Side-chain choices in a minibinder for an HTH luxR-type domain

The target is an HTH luxR-type domain-containing protein from Actinomycetes.

Target sequence: MTVLDIRIHEGPDPRLSAREIEVLTTWLVSDSKSEASRALYLSMGTVNTHLSRIRAKYSAVGRTAPTKAALLARALQDGFIDIDDL

Starting binder sequence: SALLVRMVMKLVRAAESGNPELTEKAIDEFARDLGRNYGLERQFRRFARANGMLEEIYEDSNLSEVLLYDALDFLDDMGFDVIAVEEAIMAQ

Modelled complex:
Amino acid sequence: MTVLDIRIHEGPDPRLSAREIEVLTTWLVSDSKSEASRALYLSMGTVNTHLSRIRAKYSAVGRTAPTKAALLARALQDGFIDIDDL
Amino acid sequence: SALLVRMVMKLVRAAESGNPELTEKAIDEFARDLGRNYGLERQFRRFARANGMLEEIYEDSNLSEVLLYDALDFLDDMGFDVIAVEEAIMAQ
């Protein structure tokens, strides 16, 4: 990520780690948690733990995301996912 | 709706109990309540299978939070106003 890319992000930064971004984006393009779990080579429990932390980080900056659709909107806002990849 | 809040809360409370049999029963009751009140039982059971909700009972995770957000994801997919439901649950 370049300095320029960082400055184009909208809203308060949830400060997601690289691993959290990978889990989030993989889940968002998956049809189910089972598919995401297989693609990430993680148990469903581990996927759920990451999603809990991701939601908590968004909530901590006032950008709550209680559903997958809401998380998708946040990921698009923050540049973690390209609309062309959906 | 107060009915949806009660339905989701029953699921959350069962998950909070830490009892797998009660939680499995609560998932089944949630499916039946969706059927009786909204005609969505088959849709929910398909969703629950695809997302491994019964398997989640036995994972090392925060089960009540996990099942809450599974339920909210399903309800959102069906077009319900889930923001109000989540707010009511979290205000408990």

All structures here are computed, and each binding outcome is a prediction drawn from the modelled interface, not a measurement.

With the starting binder as the reference, the best design so far, what does E65P in its helix 5 do?

Prediction: The mutation is predicted to be damaging. Binder Glu65 hydrogen bonds to target Ser52, whereas proline makes no lasting contact. Proline also lacks the backbone NH that a helix uses, so both the lost bond and local strain may contribute.

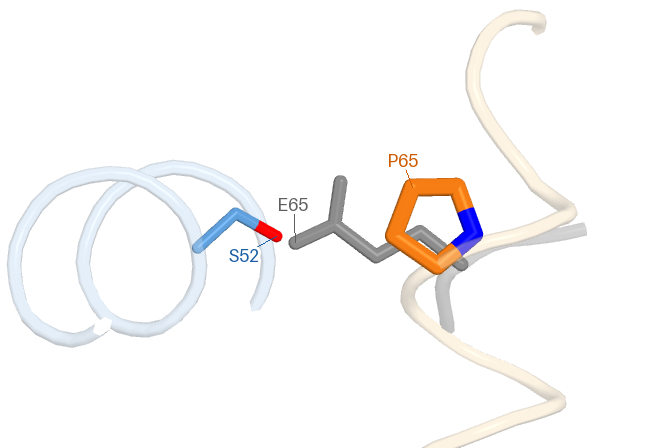
E65P beside target Ser52, with the old side chain in gray, the new one in orange and the target in blue. These views use one predicted model apiece and draw its polar contacts as dashes; the description keeps to bonds found in a majority of the models.

How does the binder fare with E56F in helix 4?

Prediction: This design is expected to perform about as well as the reference. Glu56 forms a salt bridge with target Lys33, rests against Met44 and hydrogen bonds to Asn48. Phenylalanine instead lies against target Gly45 and Asn48, and several polar contacts shift elsewhere. The gains and losses may cancel, and the mutation is not kept.

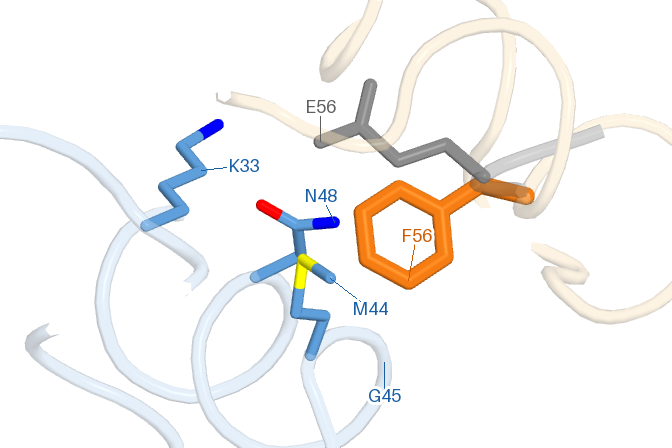
E56F with target Lys33, Met44, Gly45 and Asn48.

What happens when D70E lengthens an acidic side chain in binder helix 5?

Prediction: A damaging effect is predicted. Both aspartate and glutamate form a salt bridge with target Lys33, so that contact alone does not explain it. Binder Asp76 loses its hydrogen bond to target Thr67, which may mean that fitting the extra methylene shifts the helix.

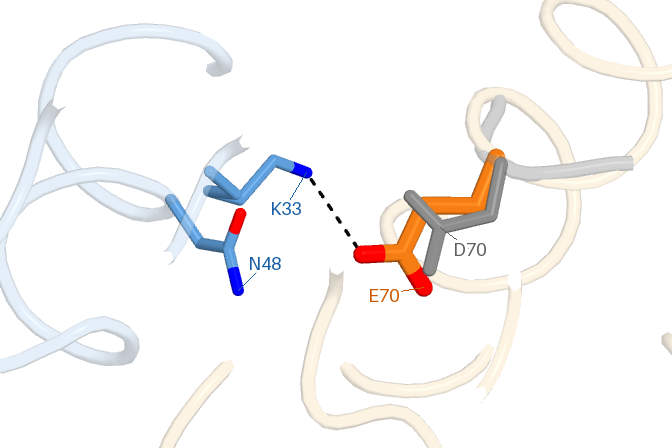
D70E with target Lys33 and Asn48.

What follows from N51I in binder helix 3?

Prediction: Isoleucine is predicted to be damaging here. Asn51 hydrogen bonds to the backbone of target Lys33, while isoleucine, with no polar group to offer, only grazes target Asp31, Ser32 and Lys33. Neighbouring binder Ala50 also loses its backbone hydrogen bond to target Ser34, suggesting that the asparagine helps seat this whole stretch.

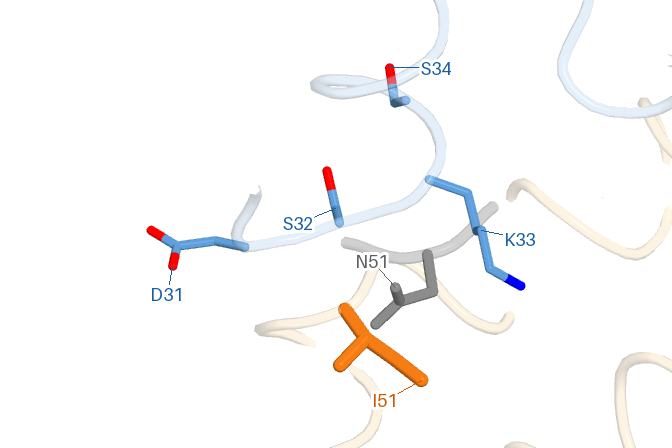
N51I with target Asp31, Ser32, Lys33 and Ser34.

One residue earlier in the binder, what is the effect of A50Y?

Prediction: The modelled effect is damaging. Ala50 uses its backbone to hydrogen bond with target Ser32 and Ser34, and tyrosine keeps only a faint contact with them. The bulky ring may prevent the close approach that these bonds need.

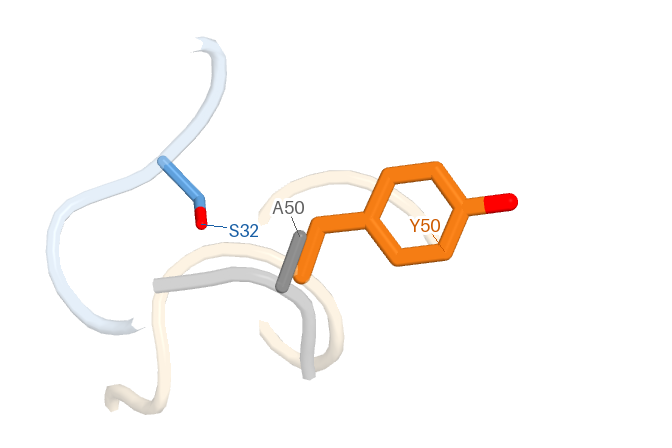
A50Y beside target Ser32.

How does D73Y, in binder helix 5, compare with the reference?

Prediction: This change is predicted to be damaging. Asp73 hydrogen bonds to the backbone of target Lys68. Tyrosine gives that up to lean on target Trp27 and Thr67 and hydrogen bond to Arg55, while binder Glu59 and Asp76 lose hydrogen bonds of their own. The new contacts apparently fail to repay those losses.

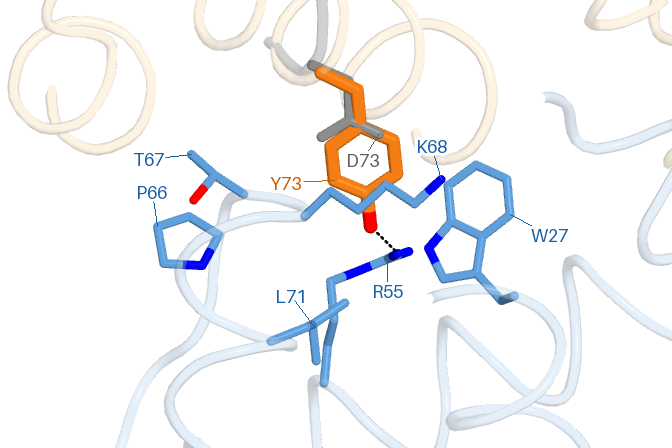
D73Y among target Trp27, Arg55, Pro66, Thr67, Lys68 and Leu71.

What does removing a charge from binder helix 4 with E59Q do?

Prediction: Glutamine is predicted to be tolerated, leaving the design about level with the reference. It stays against target Gly45 but lacks the hydrogen bond that Glu59 makes to that residue's backbone. The bond therefore seems to matter little. The reference keeps Glu59.

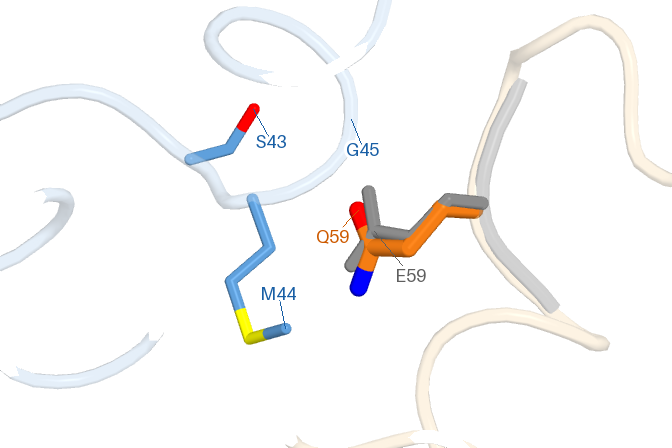
E59Q with target Ser43, Met44 and Gly45.

Back in binder helix 5, how does D73L fare?

Prediction: Leucine is expected to be damaging. It settles against target Trp27 and Lys68, but its side chain cannot hydrogen bond to the Lys68 backbone. Gains elsewhere, including a salt bridge from binder Glu65 to target Arg55, do not rescue it. Since tyrosine loses the same backbone bond, a short polar group probably suits this spot better than added bulk.

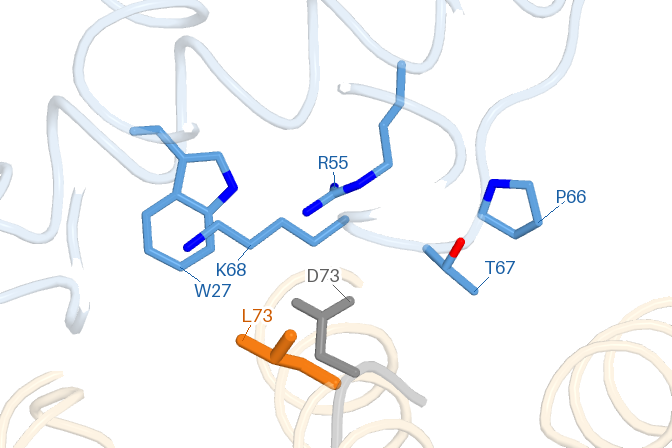
D73L among target Trp27, Arg55, Pro66, Thr67 and Lys68.

What comes of S61A, in the loop between binder helices 4 and 5?

Prediction: The computed outcome is neutral. Ser61 only brushes target Gly45 and Thr49, and alanine has no persistent contact, so the hydroxyl appears to add little. The mutation is not carried forward.

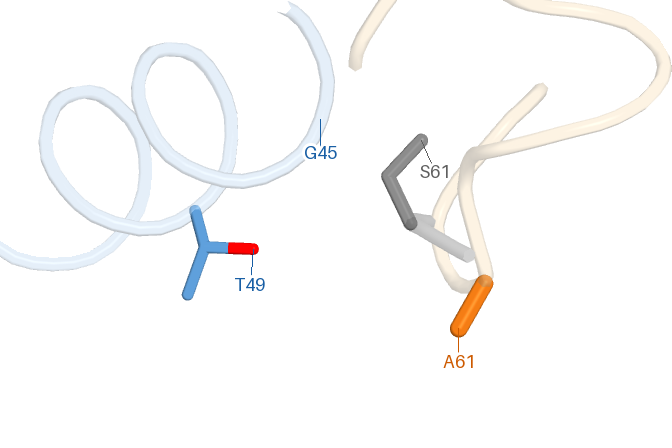
S61A near target Gly45 and Thr49.

How does the design respond to N51V in binder helix 3?

Prediction: The substitution is predicted to be damaging. Valine sits against target Lys33 but cannot make the asparagine's hydrogen bond to its backbone. As with isoleucine, the bond from binder Ala50 to target Ser34 disappears too. Nonpolar contact seems a poor substitute for this polar network.

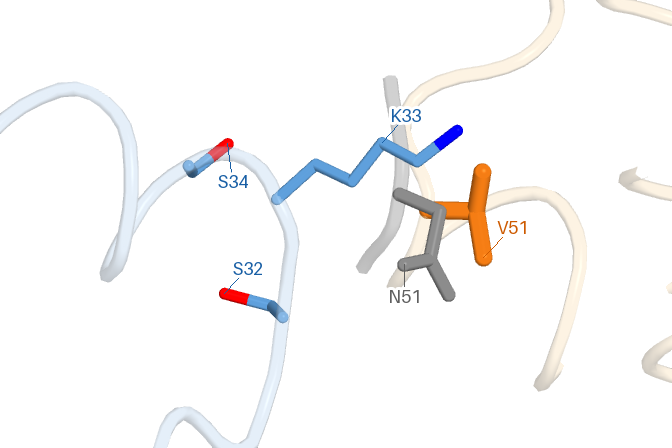
N51V with target Ser32, Lys33 and Ser34.

And what does N51S do at the same binder position?

Prediction: Serine is predicted to be severely damaging. The binder can no longer be placed reliably on the target, so its new contacts cannot be read. Serine may be too short to reach the target Lys33 backbone as asparagine does, which would mean that polarity alone is not enough.

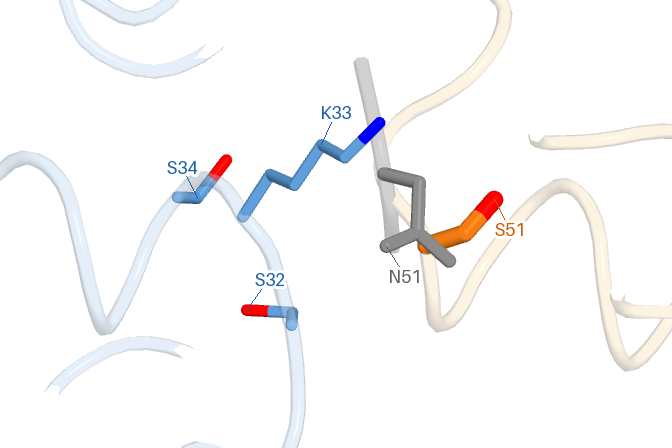
N51S with target Ser32, Lys33 and Ser34.

What is the result of A50L in binder helix 3?

Prediction: Leucine is predicted to be tolerated, with no clear gain, and is not adopted. The backbone hydrogen bond to target Ser34 survives, although the one to Ser32 does not. Set beside tyrosine, this suggests that a larger side chain is acceptable if the backbone can still reach Ser34.

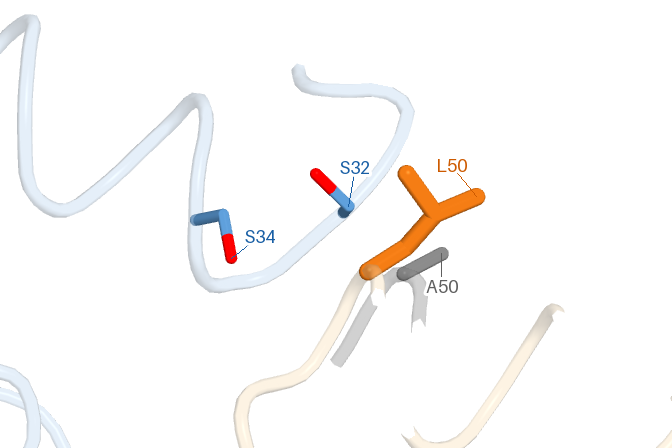
A50L with target Ser32 and Ser34.

What happens when L72I moves a side-chain branch in binder helix 5?

Prediction: Essentially no change is predicted, and the reference stands. Both isomers make only glancing contact with target Pro66 and Thr67. Binder Asp76 loses its hydrogen bond to Thr67 without evident cost, so that bond looks dispensable.

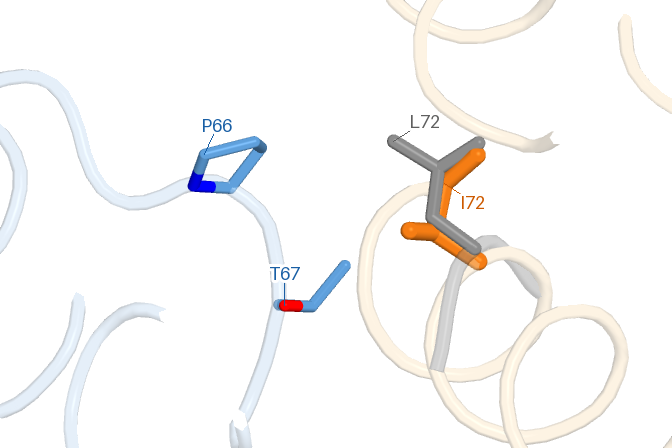
L72I near target Pro66 and Thr67.

How does A50K, which adds a positive charge to binder helix 3, fare?

Prediction: The mutation is predicted to be advantageous. Lysine keeps the backbone hydrogen bond to target Ser34 and, in place of the bond to Ser32, lies along target Asp31 and Ser32. Its flexible chain may fit where tyrosine does not, and its charge, which leucine lacks, plausibly complements Asp31. This design becomes the reference.

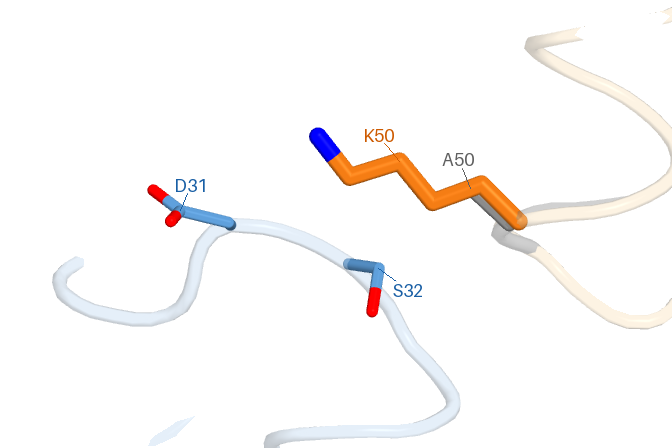
A50K with target Asp31 and Ser32.

With Lys50 in place, what does L72H in binder helix 5 do?

Prediction: A strongly damaging effect is predicted. Histidine, like leucine, hardly meets target Pro66 and Thr67. Binder Val82 gains contact with Thr67 and binder Asp76 loses its hydrogen bond there, but these shifts do not explain so large a drop. Because isoleucine is tolerated, the binder may need an aliphatic residue here for its own packing.

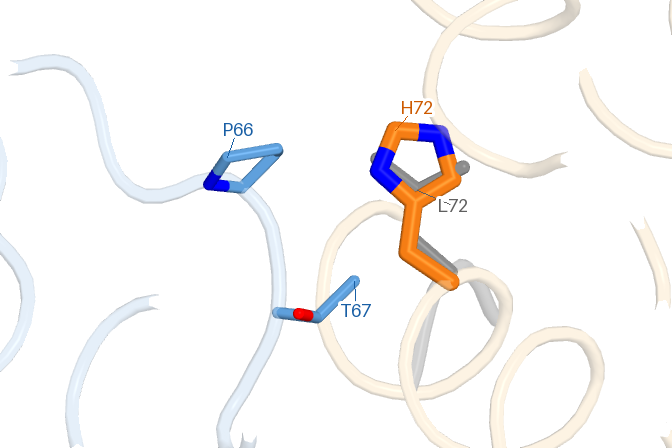
L72H near target Pro66 and Thr67.

What follows when E56A shortens a side chain in binder helix 4?

Prediction: Alanine is predicted to be advantageous. It gives up the glutamate's contacts with target Lys33, Met44 and Asn48 and makes no stable ones itself, while binder Lys50 gains a backbone-to-backbone hydrogen bond with target Ser34. A small, helix-favoring residue may let the surrounding surfaces settle in a way that glutamate and phenylalanine do not. The reference now carries A50K and E56A.

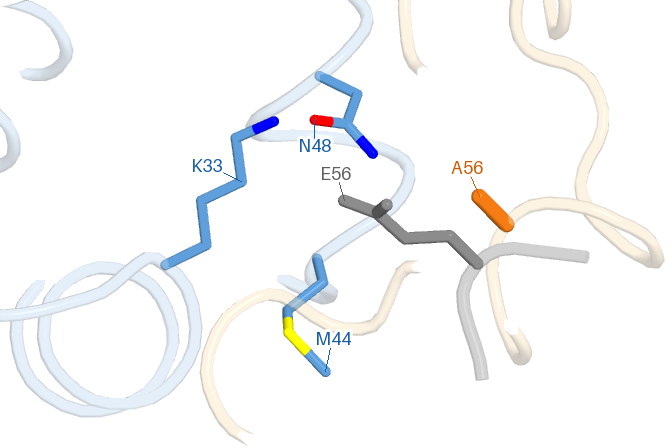
E56A with target Lys33, Met44 and Asn48.

How does exchanging aromatic rings with Y69W, in binder helix 5, turn out?

Prediction: The exchange is predicted to be damaging. Tyrosine and tryptophan both rest on target Arg55 and Pro66, so the contacts give no clear reason. The larger indole may simply match that surface less well.

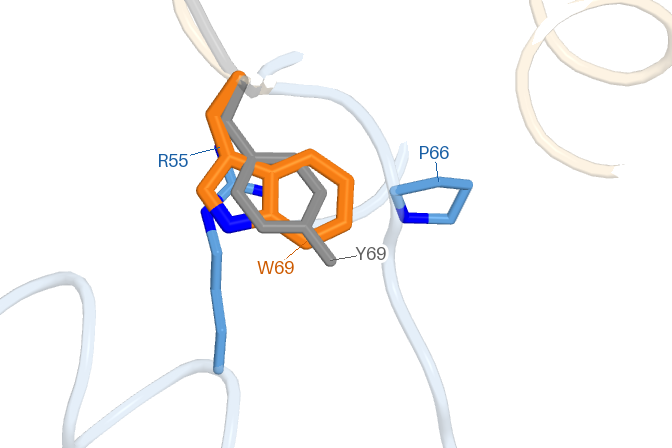
Y69W with target Arg55 and Pro66.

What is the effect of E86Y in binder helix 6?

Prediction: Here the computed effect is advantageous. Glu86 lies against target Pro66, and tyrosine covers both Pro66 and Thr64. A flat ring probably suits this uncharged patch of loop better than a carboxylate. Elsewhere, binder Lys50 gains a backbone hydrogen bond to target Ser32, and binder Asp73 closes against target Lys68. E86Y joins A50K and E56A in the reference.

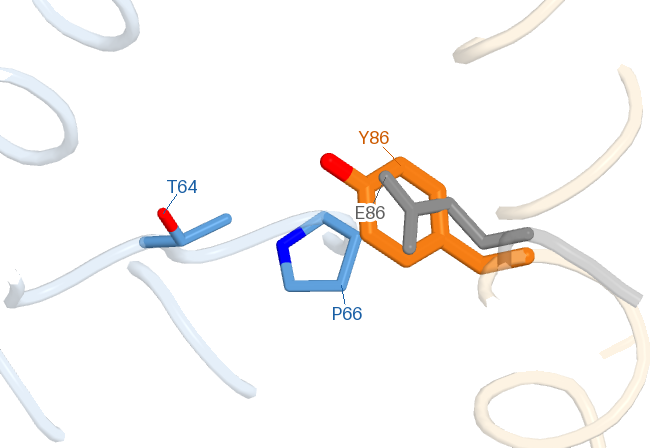
E86Y with target Thr64 and Pro66.

What does D60G do in the loop after binder helix 4?

Prediction: Glycine is predicted to be tolerated, with about the same result as the reference. There, Asp60 touches and hydrogen bonds to target Asn48, while glycine holds no regular contact. Binder Glu59 gains a hydrogen bond to the backbone of target Gly45, which may compensate. Asp60 is retained.

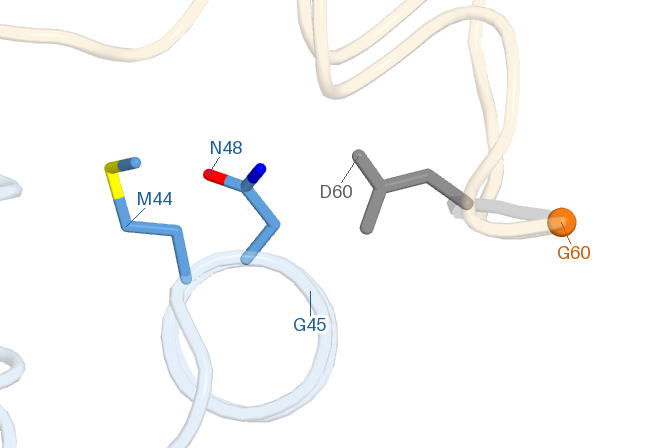
D60G with target Met44, Gly45 and Asn48.

The best design overall combines A50K, E56A and E86Y. It is predicted to be far better than the starting binder, and its interface is modelled with confidence.

Final binder sequence: SALLVRMVMKLVRAAESGNPELTEKAIDEFARDLGRNYGLERQFRRFARKNGMLEAIYEDSNLSEVLLYDALDFLDDMGFDVIAVYEAIMAQ

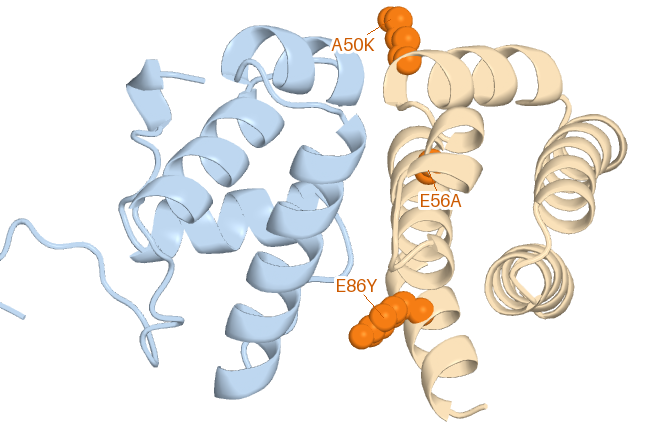
The whole final complex, with the target in pale blue, the binder in pale orange and the side chains changed by A50K, E56A and E86Y as orange spheres.

For this target, the predictions favor a binder that makes well-placed polar contacts with exposed backbone. Binder Asn51 reaches the backbone of target Lys33, and binder Asp73 that of target Lys68, and every replacement tried at either position is predicted to be damaging. Matching charges are favored too. In the final model, binder Lys50 forms a salt bridge with target Asp31 while its backbone holds Ser32 and Ser34, and binder Asp70 pairs with target Lys33. Binder Glu65 supplies a hydrogen bond to target Ser52.

Around target Pro66, the predictions favor tyrosine at binder positions 69 and 86, the first also meeting target Arg55 and the second target Thr64. They prefer a small residue at binder position 56 and an aliphatic one at 72, while positions 59, 60 and 61 accept the changes tried. They argue against tyrosine at binder position 50, branched nonpolar residues or serine at 51, proline at 65, tryptophan at 69, a longer acid at 70, histidine at 72 and bulky replacements for Asp73.